# Reading an Antibody Interface on a RelE-Family Toxin, One Trial at a Time

## The starting design and how it sits

The target is a RelE-family toxin from a *Corynebacterium* type II toxin-antitoxin system; the sequence may be one domain of it. The binder is an antibody Fv, with heavy chain HC and light chain LC. A structure prediction model produced both the structures and the binding outcomes below; none of them was measured.

Target sequence: MNLRPSVAWQIEFSPRARKAVRRLDKQVQRRLFQVLGDLSRLNDPRVRGKALVGGMSGLWRWRVGDYRVIAEIQDDTVTVLVVDVGHRGEIYR

Starting design: VH: QVQLVQSGAEVKKPGASVKVSCKASGYTLTNRYIHWVRQAPGQGLEWMGRIRPTYLVIKYAPRLQDRVTMTRDTSTSTVYMELSSLRSEDTAVYYCASGRGSIVYWGQGTTVTVSS VL: DVVMTQSPLSLPVTLGQPASISCKSSQSLLDSPGKLLLNWFQQRPGQSPRRLIYQASKRAPGVPDRFSGSGSGTDFTLKISRVEAEDVGVYYCLQIVQGLQLFGQGTRLEIK

Modelled complex:
Amino acid sequence: MNLRPSVAWQIEFSPRARKAVRRLDKQVQRRLFQVLGDLSRLNDPRVRGKALVGGMSGLWRWRVGDYRVIAEIQDDTVTVLVVDVGHRGEIYR
Amino acid sequence: QVQLVQSGAEVKKPGASVKVSCKASGYTLTNRYIHWVRQAPGQGLEWMGRIRPTYLVIKYAPRLQDRVTMTRDTSTSTVYMELSSLRSEDTAVYYCASGRGSIVYWGQGTTVTVSS
Amino acid sequence: DVVMTQSPLSLPVTLGQPASISCKSSQSLLDSPGKLLLNWFQQRPGQSPRRLIYQASKRAPGVPDRFSGSGSGTDFTLKISRVEAEDVGVYYCLQIVQGLQLFGQGTRLEIK
């Protein structure tokens, strides 16, 4: 019987993030979804991310090569809402 | 003190549309979802969908997705639910409700009556 | 389609006695991220609903400790240890599954 982990985080994308993902090279897209899949199986996705500060306080980021994934972690619904994806040199500007 | 204030009662004919508003006061919608839930006379609660206004992330109940549209106006902290092609069975009280994920606060409800 | 079924649909209770309301999912939630995302709501006559329990067992702020929730998988229970007159109303469970909000049909609690 195929049982999934006891907690699996739902991954959702904002329209902005979805648009950003569509612009990535396919190899980067595959790596991105691999990282997100791995995050979805963790008890707490924060353990592999970094909390953002200042104007991005309340958001978290994860690395995918030279790219960054920015998300809100919604504990109440066990959801990671990805709000932006972009190159490390551009996404914080 | 958090309040969700909805627009007033509506009477509509079959085939028309209705647009119900829900205005938040006492807090911003920055980290909130707004849900819509309806209740036909003598019946239980039916979830219609939700919107995350800040990021414009929307999910509709599959049974209603062809007839319901949710929008927002960030300048007035207001969300809207529009239900088209109204039928008599759409007669109900329509609630908006908010929370960061789970539903926590409820509006007062808006009665929509659909009759010939 | 996941359906949430409540029992009983009508629950007459003697004042001061315990009450128990069941909520069951039509499909196993073992491979669903939402299995701990069960809420309970109370709707008093003529009022909007209010939240009693979230995450199956946590009481919402301001809710008396005579209300408790339990369960997992497909079976969930709301208990009231000692029913008071103010508890009259309809009780709904709500399961969150992949962003969808699935209400049970409600249980009407009355004082007999």

Residues are numbered sequentially along each chain, not by an antibody scheme.

The heavy chain lies mainly over the target's strands. In CDR-H2, HC R50 and HC R52 form salt bridges with target E12 and E72, HC Y55 covers target L81 and V83, and HC V57 rests on target S14. HC Y33 in CDR-H1 hydrogen-bonds to target Q74, and HC S102 in CDR-H3 hydrogen-bonds to target D76. The light chain covers neighboring ground: LC P33 meets target A8, LC L37 meets T77, and LC Q98 meets Q10.

Each trial below is compared with the best design so far, which at first is this one.

## HC L to F at position 56, with LC L to E at position 30

HC L56, in CDR-H2, only grazes target P15. LC L30, in CDR-L1, has no lasting contact with the target. The pair of substitutions ranks lower, so the starting design stays in place. HC F56 still only grazes P15, and LC E30 finds no stable partner. The contacts do not explain the drop, and the two changes cannot be separated.

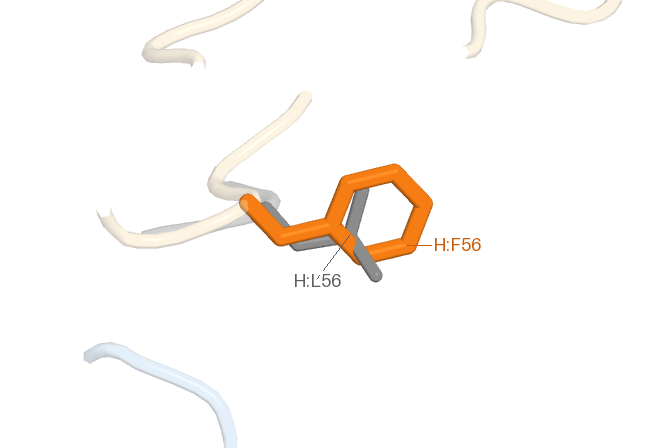
HC L to F at position 56, old side chain in gray and new one in orange, with no target residue close enough to be drawn. Only one of the repeated predictions is pictured each time, with dashes for its possible hydrogen bonds; the text counts only contacts that most of the models share.

## LC L to K at position 37, with LC I to L at position 96

LC L37, in CDR-L1, lies against target T77, and LC I96, in CDR-L3, brushes the same residue. Together these substitutions are computed to be strongly unfavorable, and neither is kept. The model settles on no reliable placement, so new contacts cannot be read. One possible reason is that a charged lysine gives up the nonpolar surface leucine offered, though the change at 96 may also contribute.

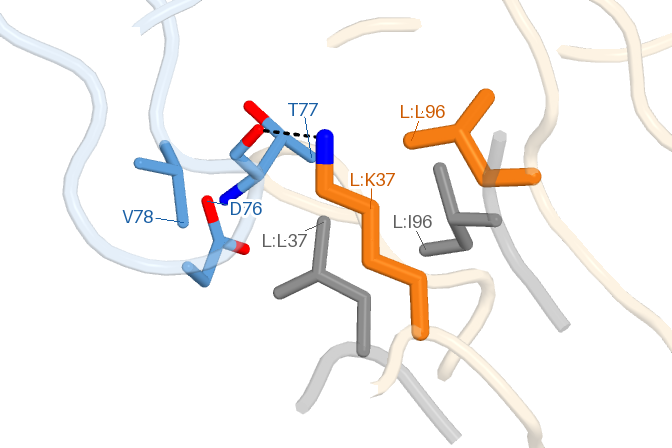
LC L to K at position 37 and I to L at position 96, near target D76, T77 and V78.

## HC Y to D at position 55, with LC I to N at position 96

HC Y55 sits at the tip of CDR-H2, its ring against target L81 and V83. LC I96 again touches T77 lightly. This pair is expected to reduce affinity greatly, and the best design so far is unchanged. No dependable pose emerges. A small, charged aspartate is probably a poor substitute for an aromatic ring over two aliphatic residues, but LC N96 shares the result.

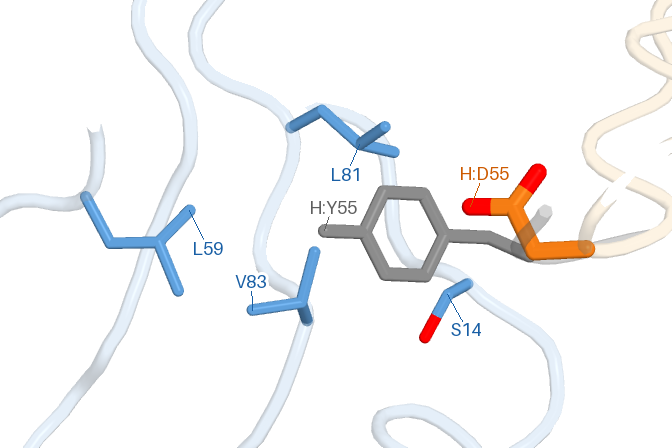
HC Y to D at position 55, with target S14, L59, L81 and V83.

## HC Y to S at position 55, with LC Q to G at position 98

The same tyrosine over target L81 and V83 now becomes serine, while LC Q98, in CDR-L3 against target Q10, loses its side chain. The double substitution ranks far lower and is dropped. Once more the binding pose is unreliable. Serine is uncharged, so lost nonpolar surface at 55 is a plausible common thread with aspartate, although LC G98 could also matter.

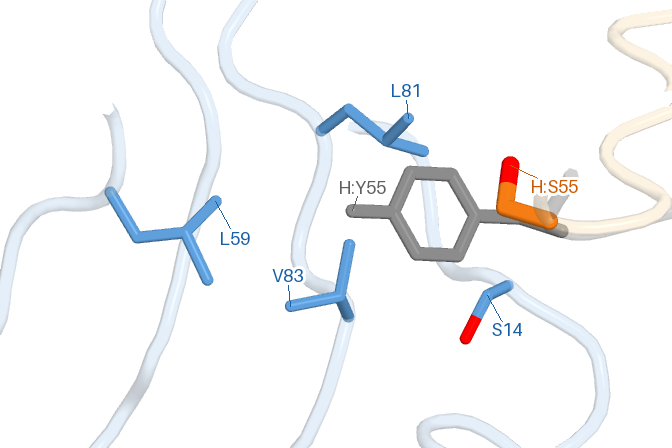
HC Y to S at position 55, with target S14, L59, L81 and V83.

## LC Y to F at position 54

LC Y54 is a framework residue at the edge of the interface, just reaching target D76. Replacing it with phenylalanine removes only the hydroxyl. The variant ranks level with the best design so far, which therefore stays. LC F54 has no lasting target contact, suggesting that the faint touch on D76 contributes little.

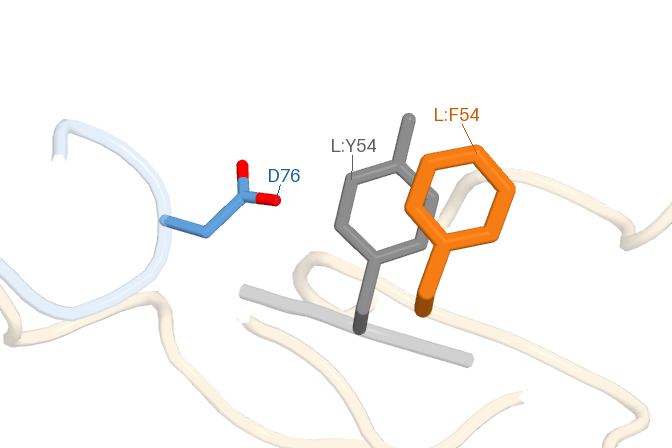
LC Y to F at position 54, beside target D76.

## HC S to R at position 102

HC S102, in CDR-H3, hydrogen-bonds to target D76 through both its backbone and its side chain. The arginine variant is predicted to bind about equally well, so serine is retained. HC R102 forms a salt bridge with D76 and hydrogen-bonds to its backbone, while LC P33 gains contact with target V78. The new charge pairing may simply replace what the serine's hydrogen bonds supplied.

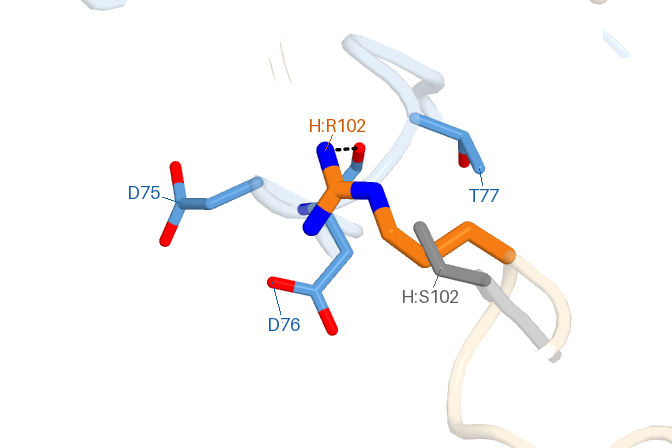
HC S to R at position 102, with target D75, D76 and T77.

## HC S to E at position 102

The same serine, with the same two kinds of hydrogen bond to target D76, now becomes glutamate. Alone, this substitution is computed to be highly unfavorable, and serine stays. The model offers no trustworthy pose. Two negative charges facing each other, HC E102 and target D76, would be expected to repel.

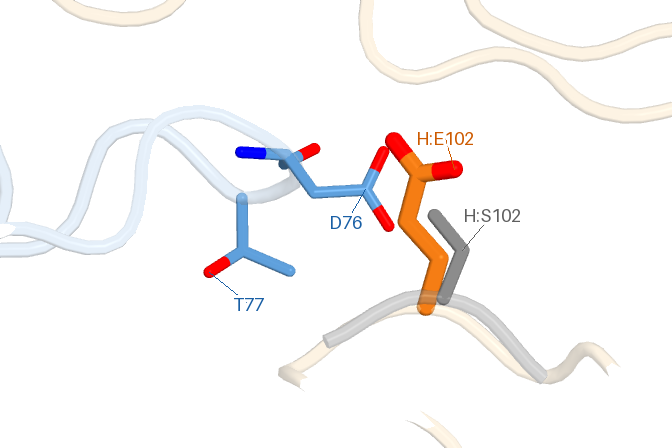
HC S to E at position 102, with the variant laid onto the earlier design's pose near target D76 and T77.

## LC L to Y at position 37, with LC Y to R at position 54

LC L37 lies on target T77; LC Y54 makes its slight contact with D76. The combination ranks lower and is not carried forward. LC Y37 actually touches more, reaching T77 and V78 and hydrogen-bonding to the backbone of T77, while LC R54 has no steady contact. The added contacts do not explain the loss, and either change could be responsible.

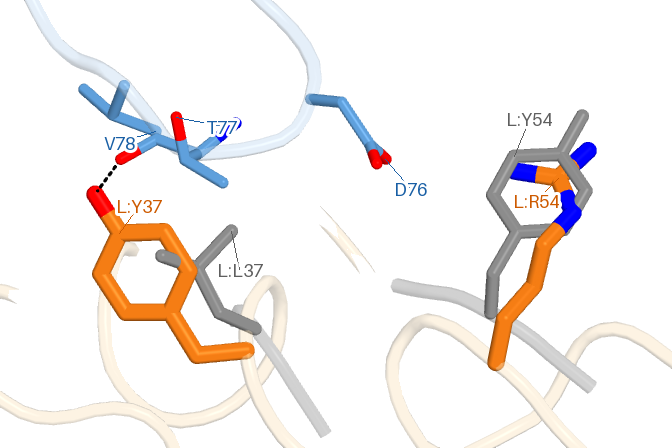
LC L to Y at position 37 and Y to R at position 54, with target D76, T77 and V78.

## LC D to A at position 31

LC D31, in CDR-L1, skims target R4. The alanine substitution is expected to enhance affinity, and it becomes part of the best design so far. LC A31 rests against target V78, LC P33 now meets N43, and LC K35 hydrogen-bonds to the backbone of D75. A small nonpolar side chain probably suits V78 better than a charged one, and the weak approach to R4 seems to have been worth little.

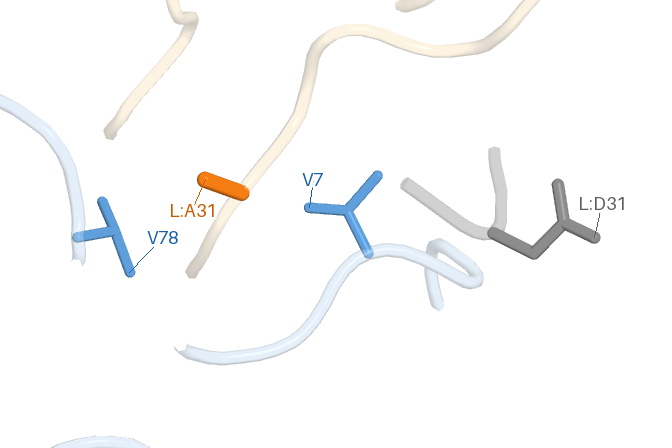
LC D to A at position 31, with the old binder laid onto the new pose near target V7 and V78.

## LC P to Y at position 33, with LC Q to S at position 98

In the updated design, LC P33 sits on target N43, and LC Q98 only skims Q10. The two substitutions leave the ranking essentially where it was, so both original residues remain. LC Y33 adds hydrogen bonds to N43 and D44, yet LC L37 loses its contact with T77. That loss may offset the gain. LC S98 skims Q10 just as glutamine did.

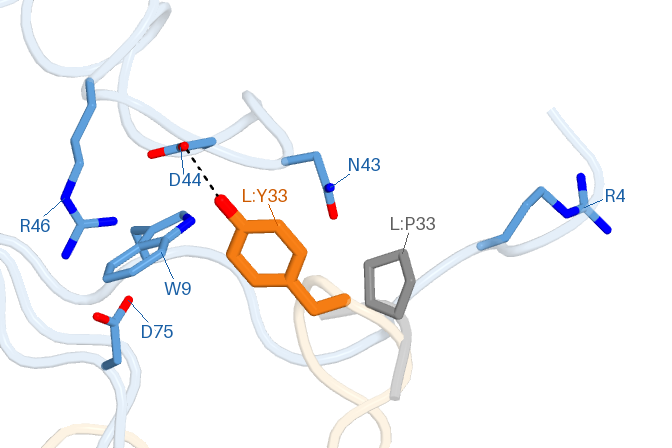
LC P to Y at position 33, with target R4, W9, N43, D44, R46 and D75.

## HC R to F at position 52, with LC L to T at position 37

HC R52, in CDR-H2, forms a salt bridge with target E72; LC L37 covers T77 and V78. Changing both is computed to be severely unfavorable, and the best design so far keeps them. No reliable pose is available. Phenylalanine cannot pair with E72's charge, which may account for part of the fall, while threonine also offers less nonpolar surface than leucine.

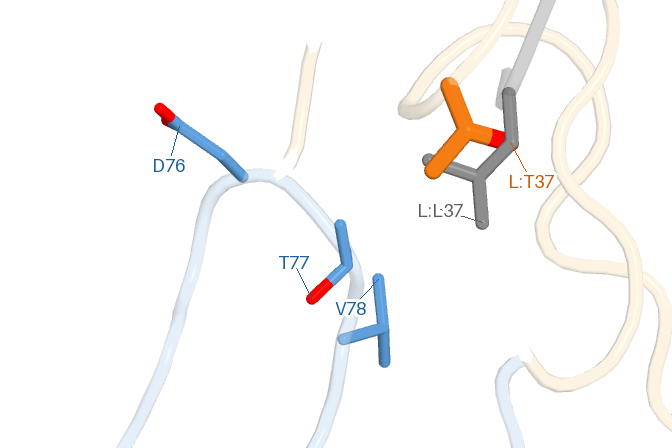
LC L to T at position 37, with target D76, T77 and V78.

## HC Y to G at position 33

HC Y33, in CDR-H1, both hydrogen-bonds to target Q74 and lies against it. Glycine in its place ranks far lower, and tyrosine stays. HC G33 has no steady target contact, and the light chain shifts: LC P33 leaves N43 and LC L37 leaves T77, while LC L30 gains backbone hydrogen bonds to S6 and V7. Removing the whole side chain likely gives up an anchor at Q74.

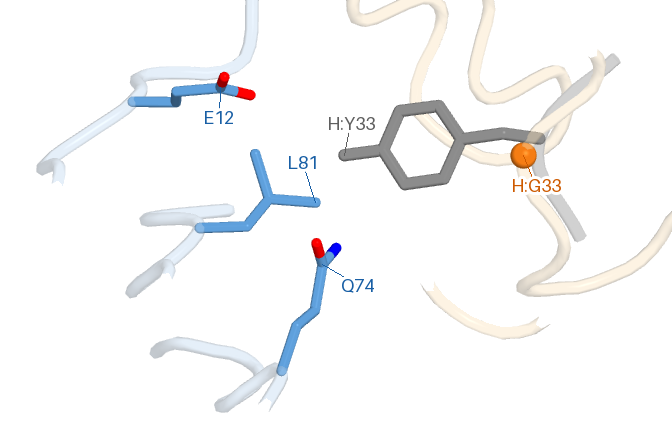
HC Y to G at position 33, with target E12, Q74 and L81.

## HC Y to D at position 33, with HC S to R at position 102

HC Y33 again holds target Q74, and HC S102 has a backbone hydrogen bond to D76. This double substitution is expected to reduce affinity, so neither change is adopted. HC R102 forms its salt bridge with D76 and HC R100 gains one with E72, but HC D33 touches nothing steadily. The lost hold on Q74 may outweigh the new charge pairs.

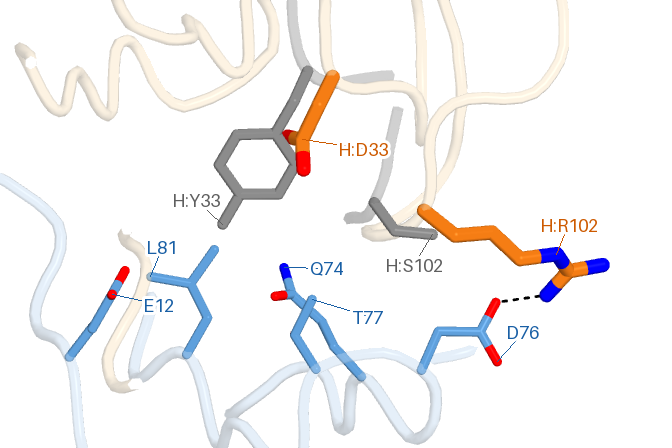
HC Y to D at position 33 and S to R at position 102, with target E12, Q74, D76, T77 and L81.

## LC L to I at position 37, with LC G to Y at position 99

LC L37 covers target T77 and V78, and LC G99, in CDR-L3, barely reaches E12. The pair ranks far lower, leaving the best design so far intact. LC I37 now meets D76 instead, and LC Y99 gains little on E12. Even a side chain of leucine's size and polarity appears not to keep the T77 and V78 contacts, though the tyrosine may have helped shift them.

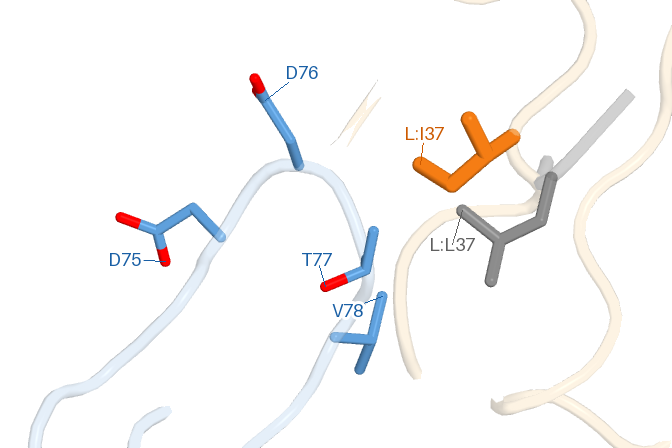
LC L to I at position 37, with target D75, D76, T77 and V78.

## HC V to I at position 57

HC V57, in CDR-H2, lies against target S14 and L81. Isoleucine adds just one carbon, yet the variant is computed to be unfavorable, and valine remains. HC I57 keeps both contacts, and the light chain gains some on A8 and W9 while LC K35 loses its hydrogen bond to D75. Perhaps the extra bulk fits poorly; the contacts alone do not settle it.

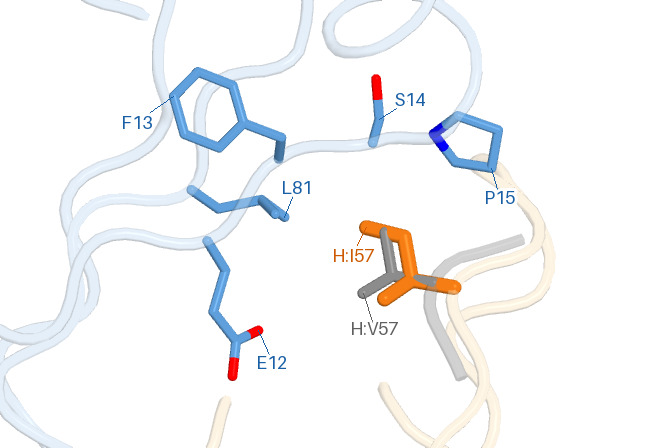
HC V to I at position 57, with target E12, F13, S14, P15 and L81.

## HC R to L at position 52, with HC S to T at position 102

HC R52 holds its salt bridge with target E72, and HC S102 its backbone hydrogen bond to D76. Together the substitutions are expected to reduce affinity sharply, and both are set aside. HC L52 only grazes E72, Q74 and L81, while HC T102 touches D76 without that hydrogen bond. An uncharged side chain facing E72 is a likely part of the problem.

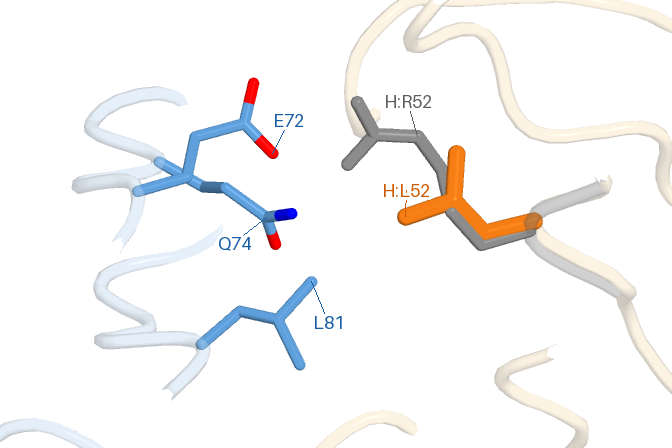
HC R to L at position 52, with target E72, Q74 and L81.

## HC R to K at position 52, with LC S to R at position 32

HC R52 still pairs with target E72; LC S32, in CDR-L1, merely brushes V78. This pair ranks higher, and both substitutions join the best design so far. HC K52 keeps the salt bridge and adds contact with L81. LC R32 reaches W9 and R41, hydrogen-bonding to the backbone of R41, and its own backbone bonds to that of V7. The longer side chain at 32 plausibly helps by reaching more of the target, but the gain belongs to the pair.

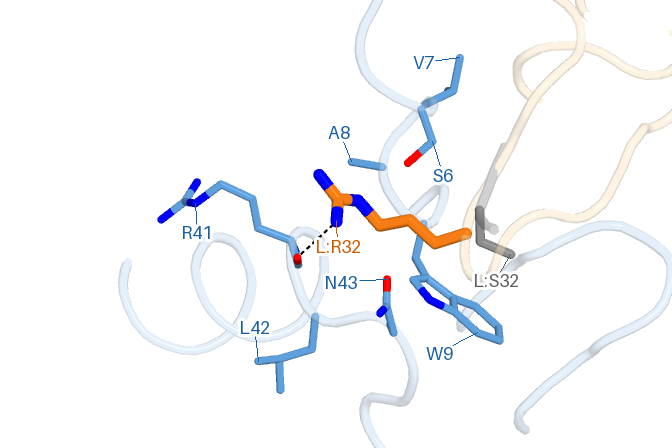
LC S to R at position 32, with target S6, V7, A8, W9, R41, L42 and N43.

## LC P to L at position 33, with LC G to L at position 99

LC P33 sits on target N43, and LC G99 just touches Q10 and E12. With leucine at both positions, the design is computed to be more favorable still, and both changes are kept. LC L33 spans W9, N43, D44 and D75, with a backbone hydrogen bond to N43; LC L99 covers Q10, E12 and T79. LC K35 gives up its polar bonds to D75. Greater nonpolar coverage may explain the gain, though neither leucine can be credited alone.

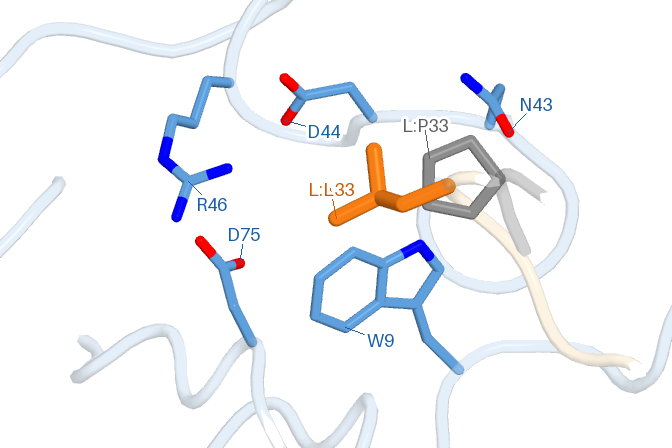
LC P to L at position 33, with target W9, N43, D44, R46 and D75.

## The final design

This last version is the overall best, and it ranks far above the start. It carries HC K52 and LC A31, R32, L33 and L99.

Final design: VH: QVQLVQSGAEVKKPGASVKVSCKASGYTLTNRYIHWVRQAPGQGLEWMGRIKPTYLVIKYAPRLQDRVTMTRDTSTSTVYMELSSLRSEDTAVYYCASGRGSIVYWGQGTTVTVSS VL: DVVMTQSPLSLPVTLGQPASISCKSSQSLLARLGKLLLNWFQQRPGQSPRRLIYQASKRAPGVPDRFSGSGSGTDFTLKISRVEAEDVGVYYCLQIVQLLQLFGQGTRLEIK

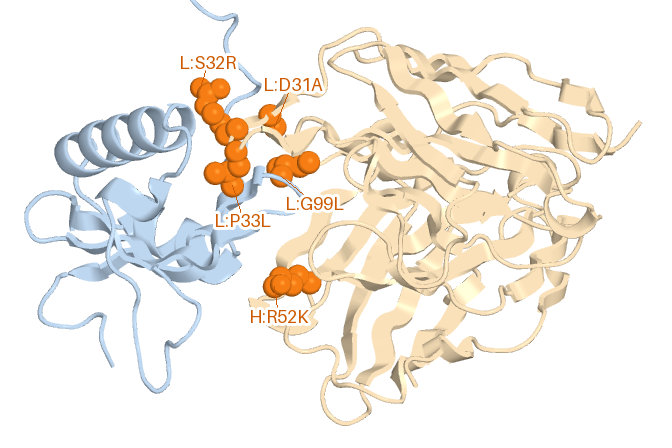
The whole final complex, with the target in pale blue, the binder in pale orange, and the side chains that differ from the start as orange spheres.

## What this target wants from a binder

The predictions favor a heavy chain that matches the target's strands residue by residue. Position 33 should stay tyrosine to hold target Q74: glycine alone is costly, and aspartate fares poorly in company. Position 52 wants a positive charge opposite E72, since lysine appears in a successful pair while phenylalanine and leucine appear in failed ones. HC R50, never varied, makes a similar pairing with E12. Position 55 seems to need a broad aromatic side chain over L81 and V83, and position 57 favors valine over the bulkier isoleucine. Near D76, position 102 accepts serine or arginine, but glutamate should be avoided.

On the light chain, the predictions favor small, nonpolar alanine at 31 beside V78. Arginine at 32, reaching toward W9 and R41, and leucines at 33 and 99 look promising, but each arrived with another change. Tyrosine at 33 brought no net gain despite extra hydrogen bonds, a reminder that more contacts need not mean better predicted binding. Leucine at 37 is best left over T77 and V78: lysine, tyrosine, threonine and isoleucine all appear in losing pairs, although none was tested alone.